A nanobody against a HEAT repeat domain-containing protein

Target, a HEAT repeat domain-containing protein: MNCRNDVVERIHRIFLSAGVGSNKQLEAVRALGRAGGPKAAELLEQIYQQAFSNSALQMACVAALGEAARGFQVSAERDS

Starting nanobody: EVQLVESGGGLVQAGGSLRLSCVASGIKVRKSILAWYRQPPGNERDWVATIDSFGSAYADSVKGRFTVSRDNAKNTLYLQMNSLEPEDTATYYCWDQRNAIWGQGTLVTVSS

Predicted complex (target, then binder):
């Protein structure tokens, strides 16, 4: 069982259950960024595409995608 | 312009079923993050269910009784409501995340 994917799935459900325009909705997006991984990135891209233009939600998605990239750092010495 | 139009509400006895529809225009339901909310008489709007391209989530009070779904060909969001209880009485609204808009609502009354 993949612990990251279980957590990402739980955060996604929290996002879906969060109230419109709520801080909880924004924090769920930020948490997806911190969790990282391919599933989190896929969810963030969907939310970004479906966020109202220039909204706090859209801006949170931009930041979360950047955070996810930092969390995805892979050792370059393993490049083969 | 983007519009959401709910329908299917009405009077039903406890234990009964209804299916609500939310017909969308100006957006593609297949790609959208859409939700159902309800407002009981004299109360605040409560979240019911949300659906996106990856899954759905439900409020604890409706879990196992309500199912959100969509028909992409008809560009319509549905809420199937089974085992209805008087506490489910409310005006039901659909909501679109991308445009931050609500439909006009459809009234559901559940009698004992």
């Amino acid at each position: 069982m993949n612990c990251r994917n279980d957590v990402v799935e739980r955060i996604h459900r929290i996002f879906l259950s969060a109230g419109v325009g709520s801080n909880k909705q924004l924090e769920a997006v930020r948490a997806l960024g911190r969790a990282g991984g391919p599933k989190a990135a896929e969810l963030l891209e969907q939310i970004y595409q479906q966020a109202f233009s220039n909204s706090a939600l859209q801006m949170a998605c931009v930041a979360a995608l950047g955070e996810a990239a930092r969390g995805f750092q892979v050792s370059a010495e393993r490049d083969s | 312009e983007v519009q959401l139009v709910e329908s299917g509400g009405g009077l039903v006895q406890a234990g009964g079923s209804l299916r609500l529809s939310c017909v969308a225009s100006g957006i593609k339901v297949r790609k959208s993050i859409l939700a159902w909310y309800r407002q009981p008489p004299g109360n605040e709007r409560d979240w019911v269910a949300t659906i996106d391209s990856f899954g759905s989530a439900y409020a604890d009070s409706v879990k196992g009784r309500f199912t959100v779904s969509r028909d992409n060909a008809k560009n319509t969001l549905y809420l199937q409501m089974n085992s209805l209880e008087p506490e489910d009485t409310a005006t039901y609204y659909c909501w679109d995340q991308r445009n931050a808009i609500w439909g006009q609502g459809t009234l559901v009354t559940v009698s004992s």

The site was mostly helical. The binder's CDR2 lay against target His12, Arg13, Leu16, Glu42, Leu43 and Gln46, while CDR1 and CDR3 met at target Gln50. Binder Tyr37 and Trp95 rested on Val20 in a target loop. Numbering is sequential along each chain and follows no antibody scheme. All structures and binding effects here were computed, and none was measured experimentally.

1. The first variant was T50V/S53I/S56D. Binder Thr50 had hydrogen-bonded to the backbone of target Leu16, while the backbones of Ser53 and Ser56 bonded to target Gln46 and Arg13, respectively. Predicted binding was far weaker than for the starting design, with no reliable pose. Valine lacks the threonine hydroxyl, which may have contributed.

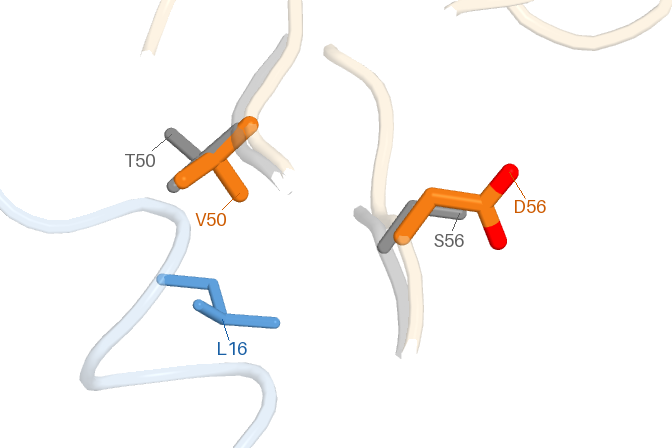
T50V and S56D laid onto the earlier pose near target Leu16, with old side chains gray, new ones orange and target residues blue. Only one of the repeated predictions is pictured each time, with dashes for its possible hydrogen bonds; the discussion ignores those that don't recur across predictions.

2. In I33V/F54L/G55L, binder Ile33 had sat against target Phe15, Ile47 and Gln50, and Phe54 against target Glu42, Leu43 and Gln46. Gly55 had grazed target His12 and Leu16. Computed binding went down sharply, and the binder could not be placed with confidence. Shrinking two hydrophobic side chains, or adding bulk at the glycine, could have spoiled the fit.

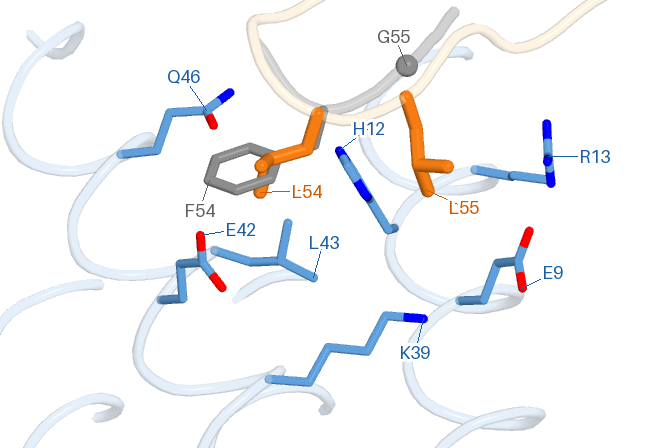
F54L and G55L near target His12, Arg13, Glu42, Leu43 and Gln46.

3. D52N/S53E/R98F altered binder Ser53 together with Asp52, which hydrogen-bonded to target His12 and Gln46, and Arg98, which lay along target Gln50 and shared a backbone hydrogen bond with it. The predicted effect was strongly negative. No dependable complex emerged, although moving a negative charge from position 52 to 53 might have upset the polar contacts.

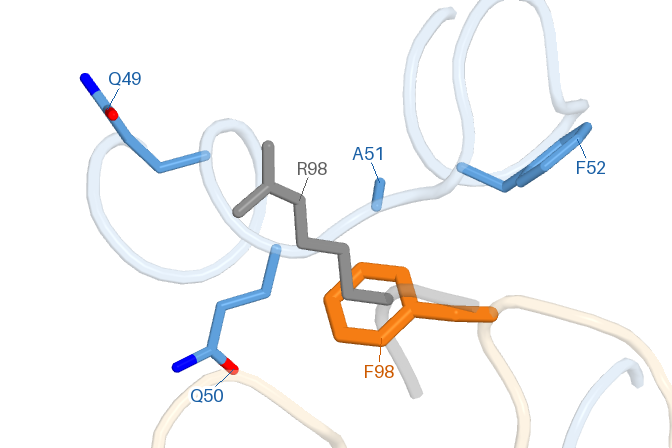
R98F beside target Gln49, Gln50, Ala51 and Phe52.

4. F54L/A57I/R98L replaced the binder ring on target Leu43, the alanine on target Leu16 and the arginine on target Gln50. By the model, this variant was much less likely to bind. Its placement was uncertain, so lost aromatic packing and crowding at position 57 were only possible explanations.

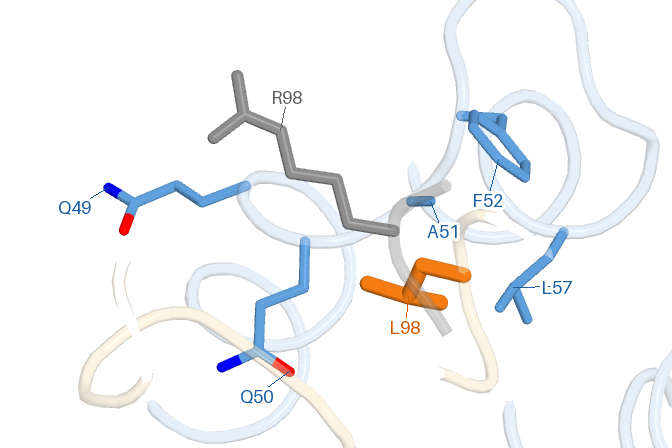
R98L with target Gln49 to Phe52 and Leu57.

5. K31Y/F54K changed binder Lys31, whose backbone bonded to target Gln50, and the Phe54 ring on target Glu42, Leu43 and Gln46. The pair was predicted to be very damaging and gave no trustworthy pose. A flexible, charged lysine probably substituted poorly for the flat ring, even with a glutamate nearby, but its effect was not isolated.

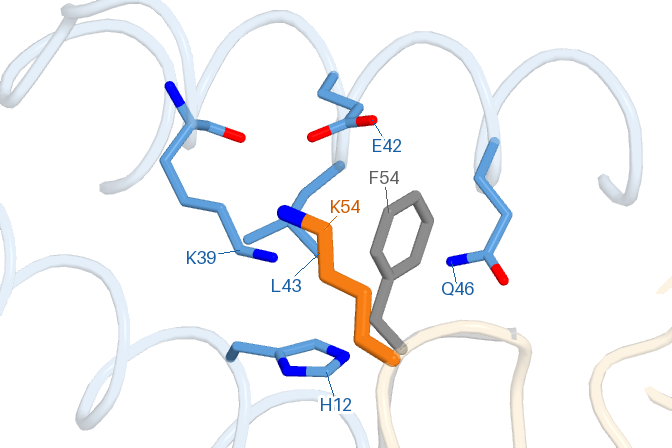
F54K laid onto the earlier pose near target Lys39, Glu42, Leu43 and Gln46.

6. S32T/T50R/D52L involved binder Ser32, which only brushed target Gln50, and Thr50 and Asp52, two hydrogen-bonding residues on target Leu16. Computed binding fell steeply, leaving no credible contacts to inspect. Arginine may have been too long for the threonine's space, and leucine cannot make the aspartate's hydrogen bonds.

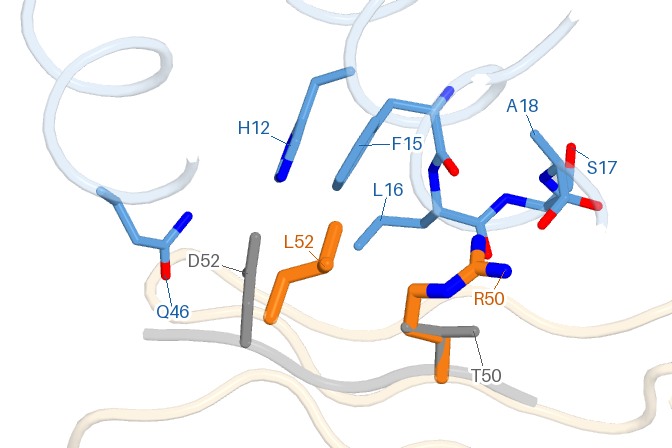
D52L and T50R superposed on the earlier pose near target His12, Phe15, Leu16 and Gln46.

7. D52R/G55L replaced the binder aspartate linking target His12 and Gln46, and the glycine skirting target His12 and Leu16. Predicted binding was much weaker, and the model settled on no clear arrangement. Both charge reversal and added bulk in CDR2 were plausible causes.

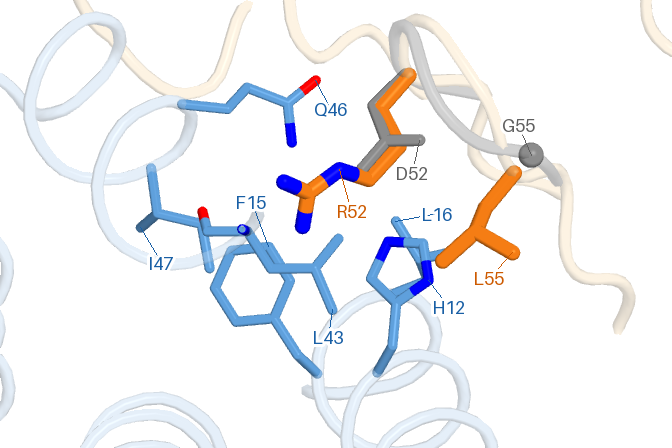
D52R and G55L laid onto the earlier pose near target His12, Leu16 and Gln46.

8. I33Q changed only the binder isoleucine lying on target Phe15, Ile47 and Gln50. The predicted effect was negative. Gln33 still touched target Phe15 and Gln50 and gained a backbone hydrogen bond to the latter, but lost Ile47. Elsewhere, binder Tyr37 let go of target Val20, and binder Gln97 traded target Leu57 for Val20. A polar amide apparently suited this hydrophobic patch less well, with effects across the interface.

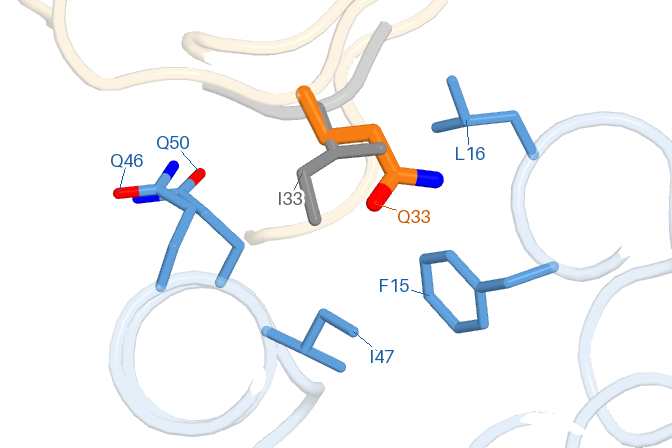
I33Q among target Phe15, Leu16, Gln46, Ile47 and Gln50.

9. T50I/N99F replaced the binder threonine bonded to the target Leu16 backbone and an asparagine at the edge of target Phe52. Computed binding went far down. Ile50 still touched target Leu16 but made no hydrogen bond, Phe99 hardly reached target Phe52, and binder Tyr37 lost its bond and packing with target Val20. The added hydrophobic bulk seemingly bought nothing to offset the lost bonds, though either replacement could have been responsible.

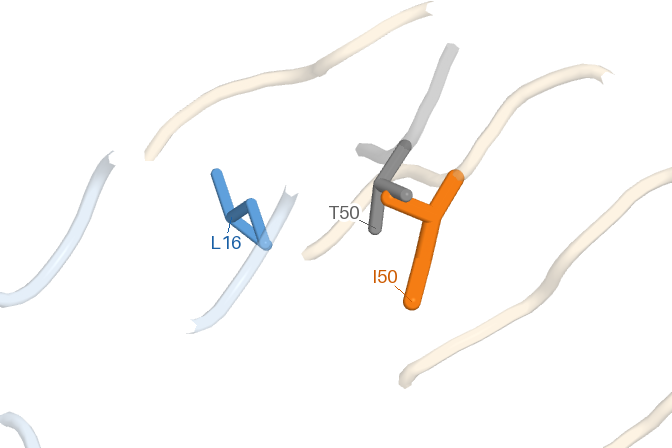
T50I beside target Leu16.

10. T50N/S53A/F54W altered the binder's threonine on target Leu16, its serine bonded to target Gln46, and its ring on target Glu42, Leu43 and Gln46. The combination was predicted to be severely damaging and yielded no convincing pose. Asparagine and tryptophan retain similar chemistry to the residues they replaced, so shape may have mattered.

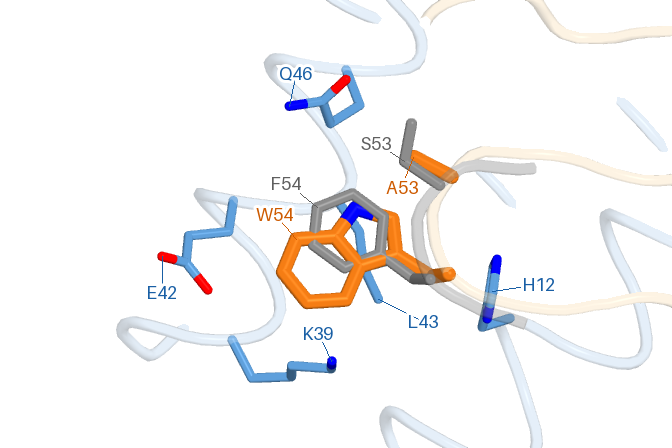
F54W and S53A near target His12, Lys39, Glu42, Leu43 and Gln46.

11. D52S changed binder Asp52 alone, which had bonded to target His12 and Gln46 and leaned on target Leu16. The model made binding far less likely and could not position the nanobody reliably. Serine is shorter and uncharged, and probably could not bridge the two polar partners.

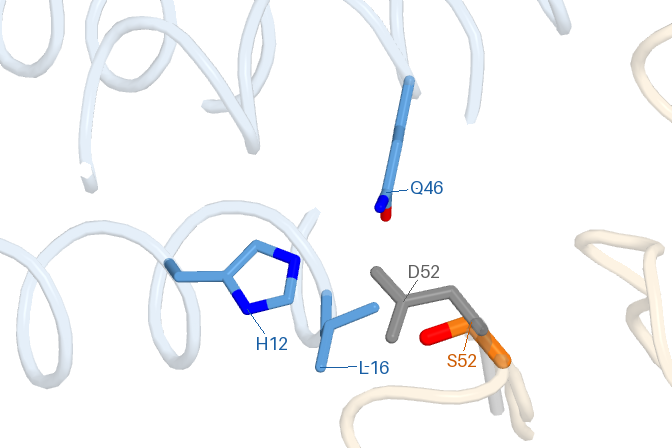
D52S with target His12, Leu16 and Gln46.

12. D52L put leucine in the same place between target His12 and Gln46. Predicted binding was again far weaker, without a well-defined complex. Leucine has roughly the shape of aspartate, which suggested that the position needed the carboxylate's chemistry as well as its volume.

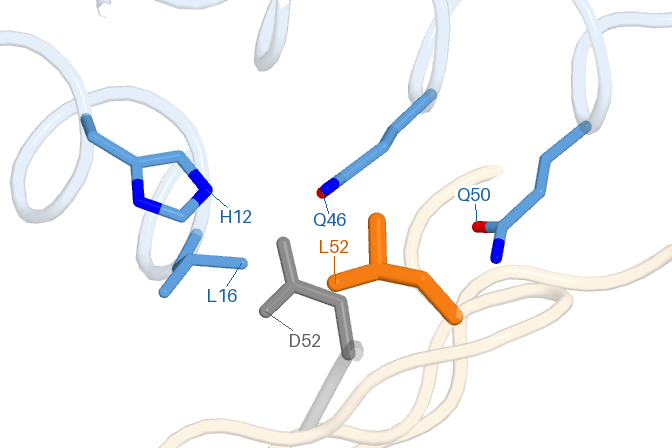
D52L with target His12, Leu16, Gln46 and Gln50.

13. I33R/F54Y/G55A changed the binder isoleucine on target Phe15 and Ile47, the ring on target Leu43, and the glycine near target His12 and Leu16. The predicted effect was large and negative, so the starting sequence remained the best design so far. No pose was secure enough to interpret, but a charge on the hydrophobic patch was one likely liability.

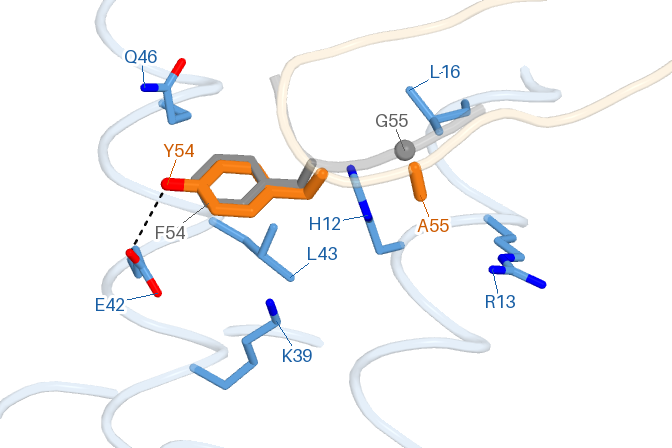
F54Y and G55A near target His12, Leu16, Glu42, Leu43 and Gln46.

14. G55A alone added a methyl group where the binder glycine had grazed target His12 and Leu16. Computed binding went up, and this became the best design so far. Ala55 lightly touched those residues and target Arg13, too little to explain the gain clearly. It may have filled a small gap or stiffened the loop.

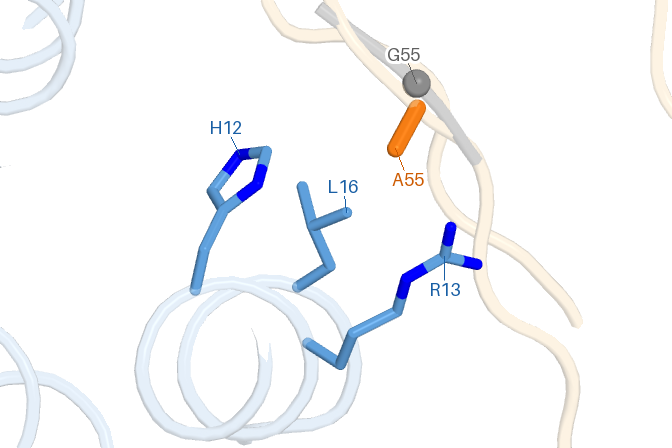
G55A beside target His12, Arg13 and Leu16.

15. K31I/R98K was made with Ala55 retained. Binder Lys31 had bonded through its backbone to target Gln50, while Arg98 held that glutamine and now also bonded to the target Gln49 backbone. The pair was predicted to be advantageous and was carried forward. Lys98 kept the arginine's contacts, as a long cationic side chain might. Ile31 only skimmed target Gln50, and binder Trp47 lost a contact with target Leu16, so the contacts did not account for the improvement.

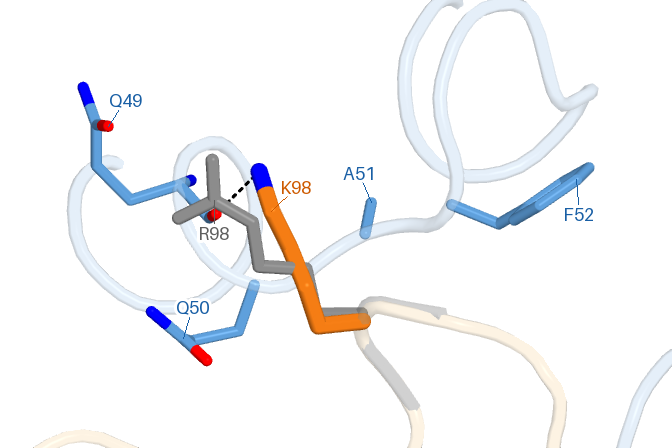
R98K beside target Gln49, Gln50, Ala51 and Phe52.

16. R30S/S56T/A100E was added to that design. Binder Arg30 had no consistent target contact, the Ser56 backbone bonded to target Arg13, and Ala100 lay on target Phe52. Predicted binding was stronger, making this the best design so far. Ser30 likewise had no steady partner, Thr56 and Glu100 preserved the old contacts, and binder Trp102 gained packing on target Val20. That packing may have helped, but no single replacement could be credited.

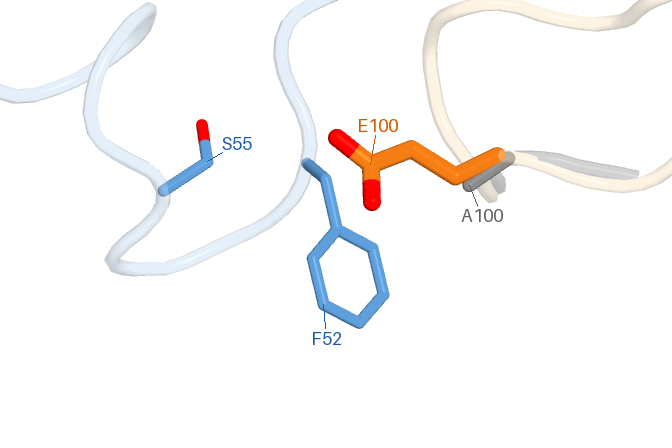
A100E near target Phe52 and Ser55.

17. D52N/K98Q put neutral amides in place of the binder aspartate bonded to target His12 and Gln46 and the lysine bonded to target Gln49 and Gln50. Computed binding dropped far below that of the best design so far, and the pose became unreliable. Given the earlier single replacements at position 52, the lost carboxylate was the likelier cause, though Gln98 may have contributed.

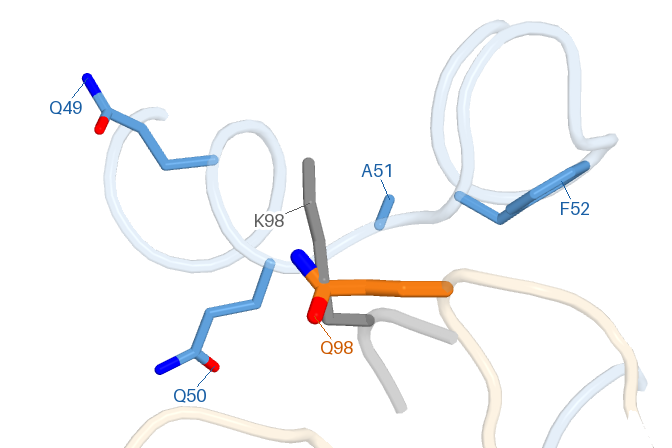
K98Q beside target Gln49, Gln50, Ala51 and Phe52.

18. I33Y/D52L replaced binder Ile33, by then touching target Phe15, Gln46, Ile47 and Gln50, and the aspartate between target His12 and Gln46. This variant was much less likely to bind, by the model, and had no dependable placement. D52L alone had been similarly costly in the starting design, so the tyrosine's effect could not be judged.

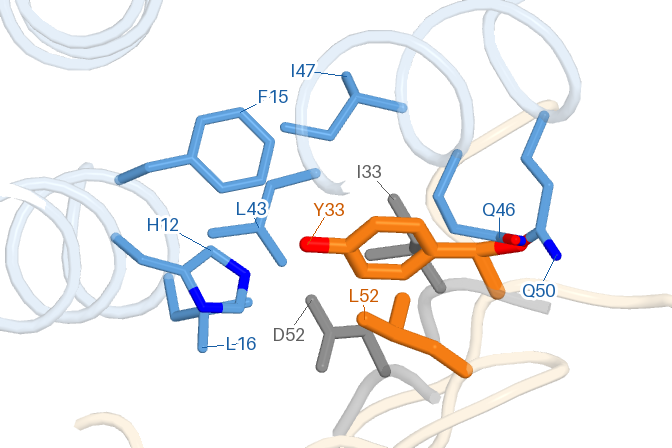
I33Y and D52L among target His12, Phe15, Leu16, Gln46, Ile47 and Gln50.

The best design overall was variant 16, carrying R30S/K31I/G55A/S56T/R98K/A100E. Its predicted binding was far stronger than at the start, and its interface was modelled with confidence.

Final sequence: EVQLVESGGGLVQAGGSLRLSCVASGIKVSISILAWYRQPPGNERDWVATIDSFATAYADSVKGRFTVSRDNAKNTLYLQMNSLEPEDTATYYCWDQKNEIWGQGTLVTVSS

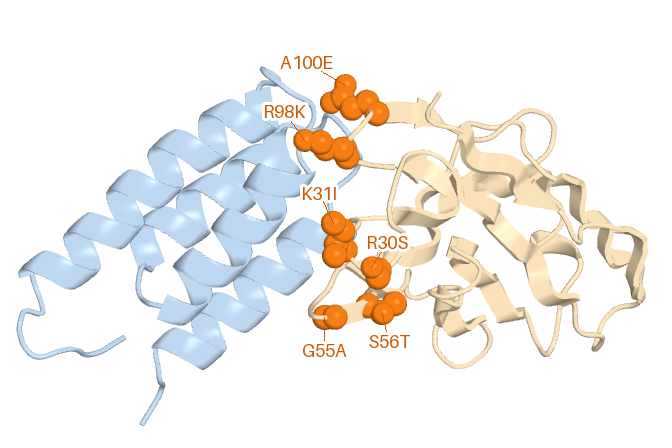
The final complex, with the target pale blue, the binder pale orange and side chains that differ from the start as orange spheres.

For this target, the predictions favored keeping the core of the interface and making modest changes around it. The clearest preference was for binder Asp52, bridging target His12 and Gln46: every variant that replaced it fared far worse. Hydrophobic binder Ile33 was preferred to glutamine over target Phe15 and Ile47. The predictions also favored keeping the small hydroxyl-bearing Thr50 at target Leu16 and the Phe54 ring on target Glu42, Leu43 and Gln46, although neither was replaced alone. Binder Tyr37, Trp95 and Trp102 supplied aromatic packing around target Val20.

At the binder's margins, the model preferred alanine to glycine at position 55 and accepted Ser30, Ile31, Thr56, Lys98 and Glu100 in combination. The things to avoid, by these predictions, were removing the carboxylate at 52, putting a polar side chain at 33 and, less certainly, reshaping 50 or 54, adding leucine-sized bulk at 55 or giving up the long basic side chain at 98.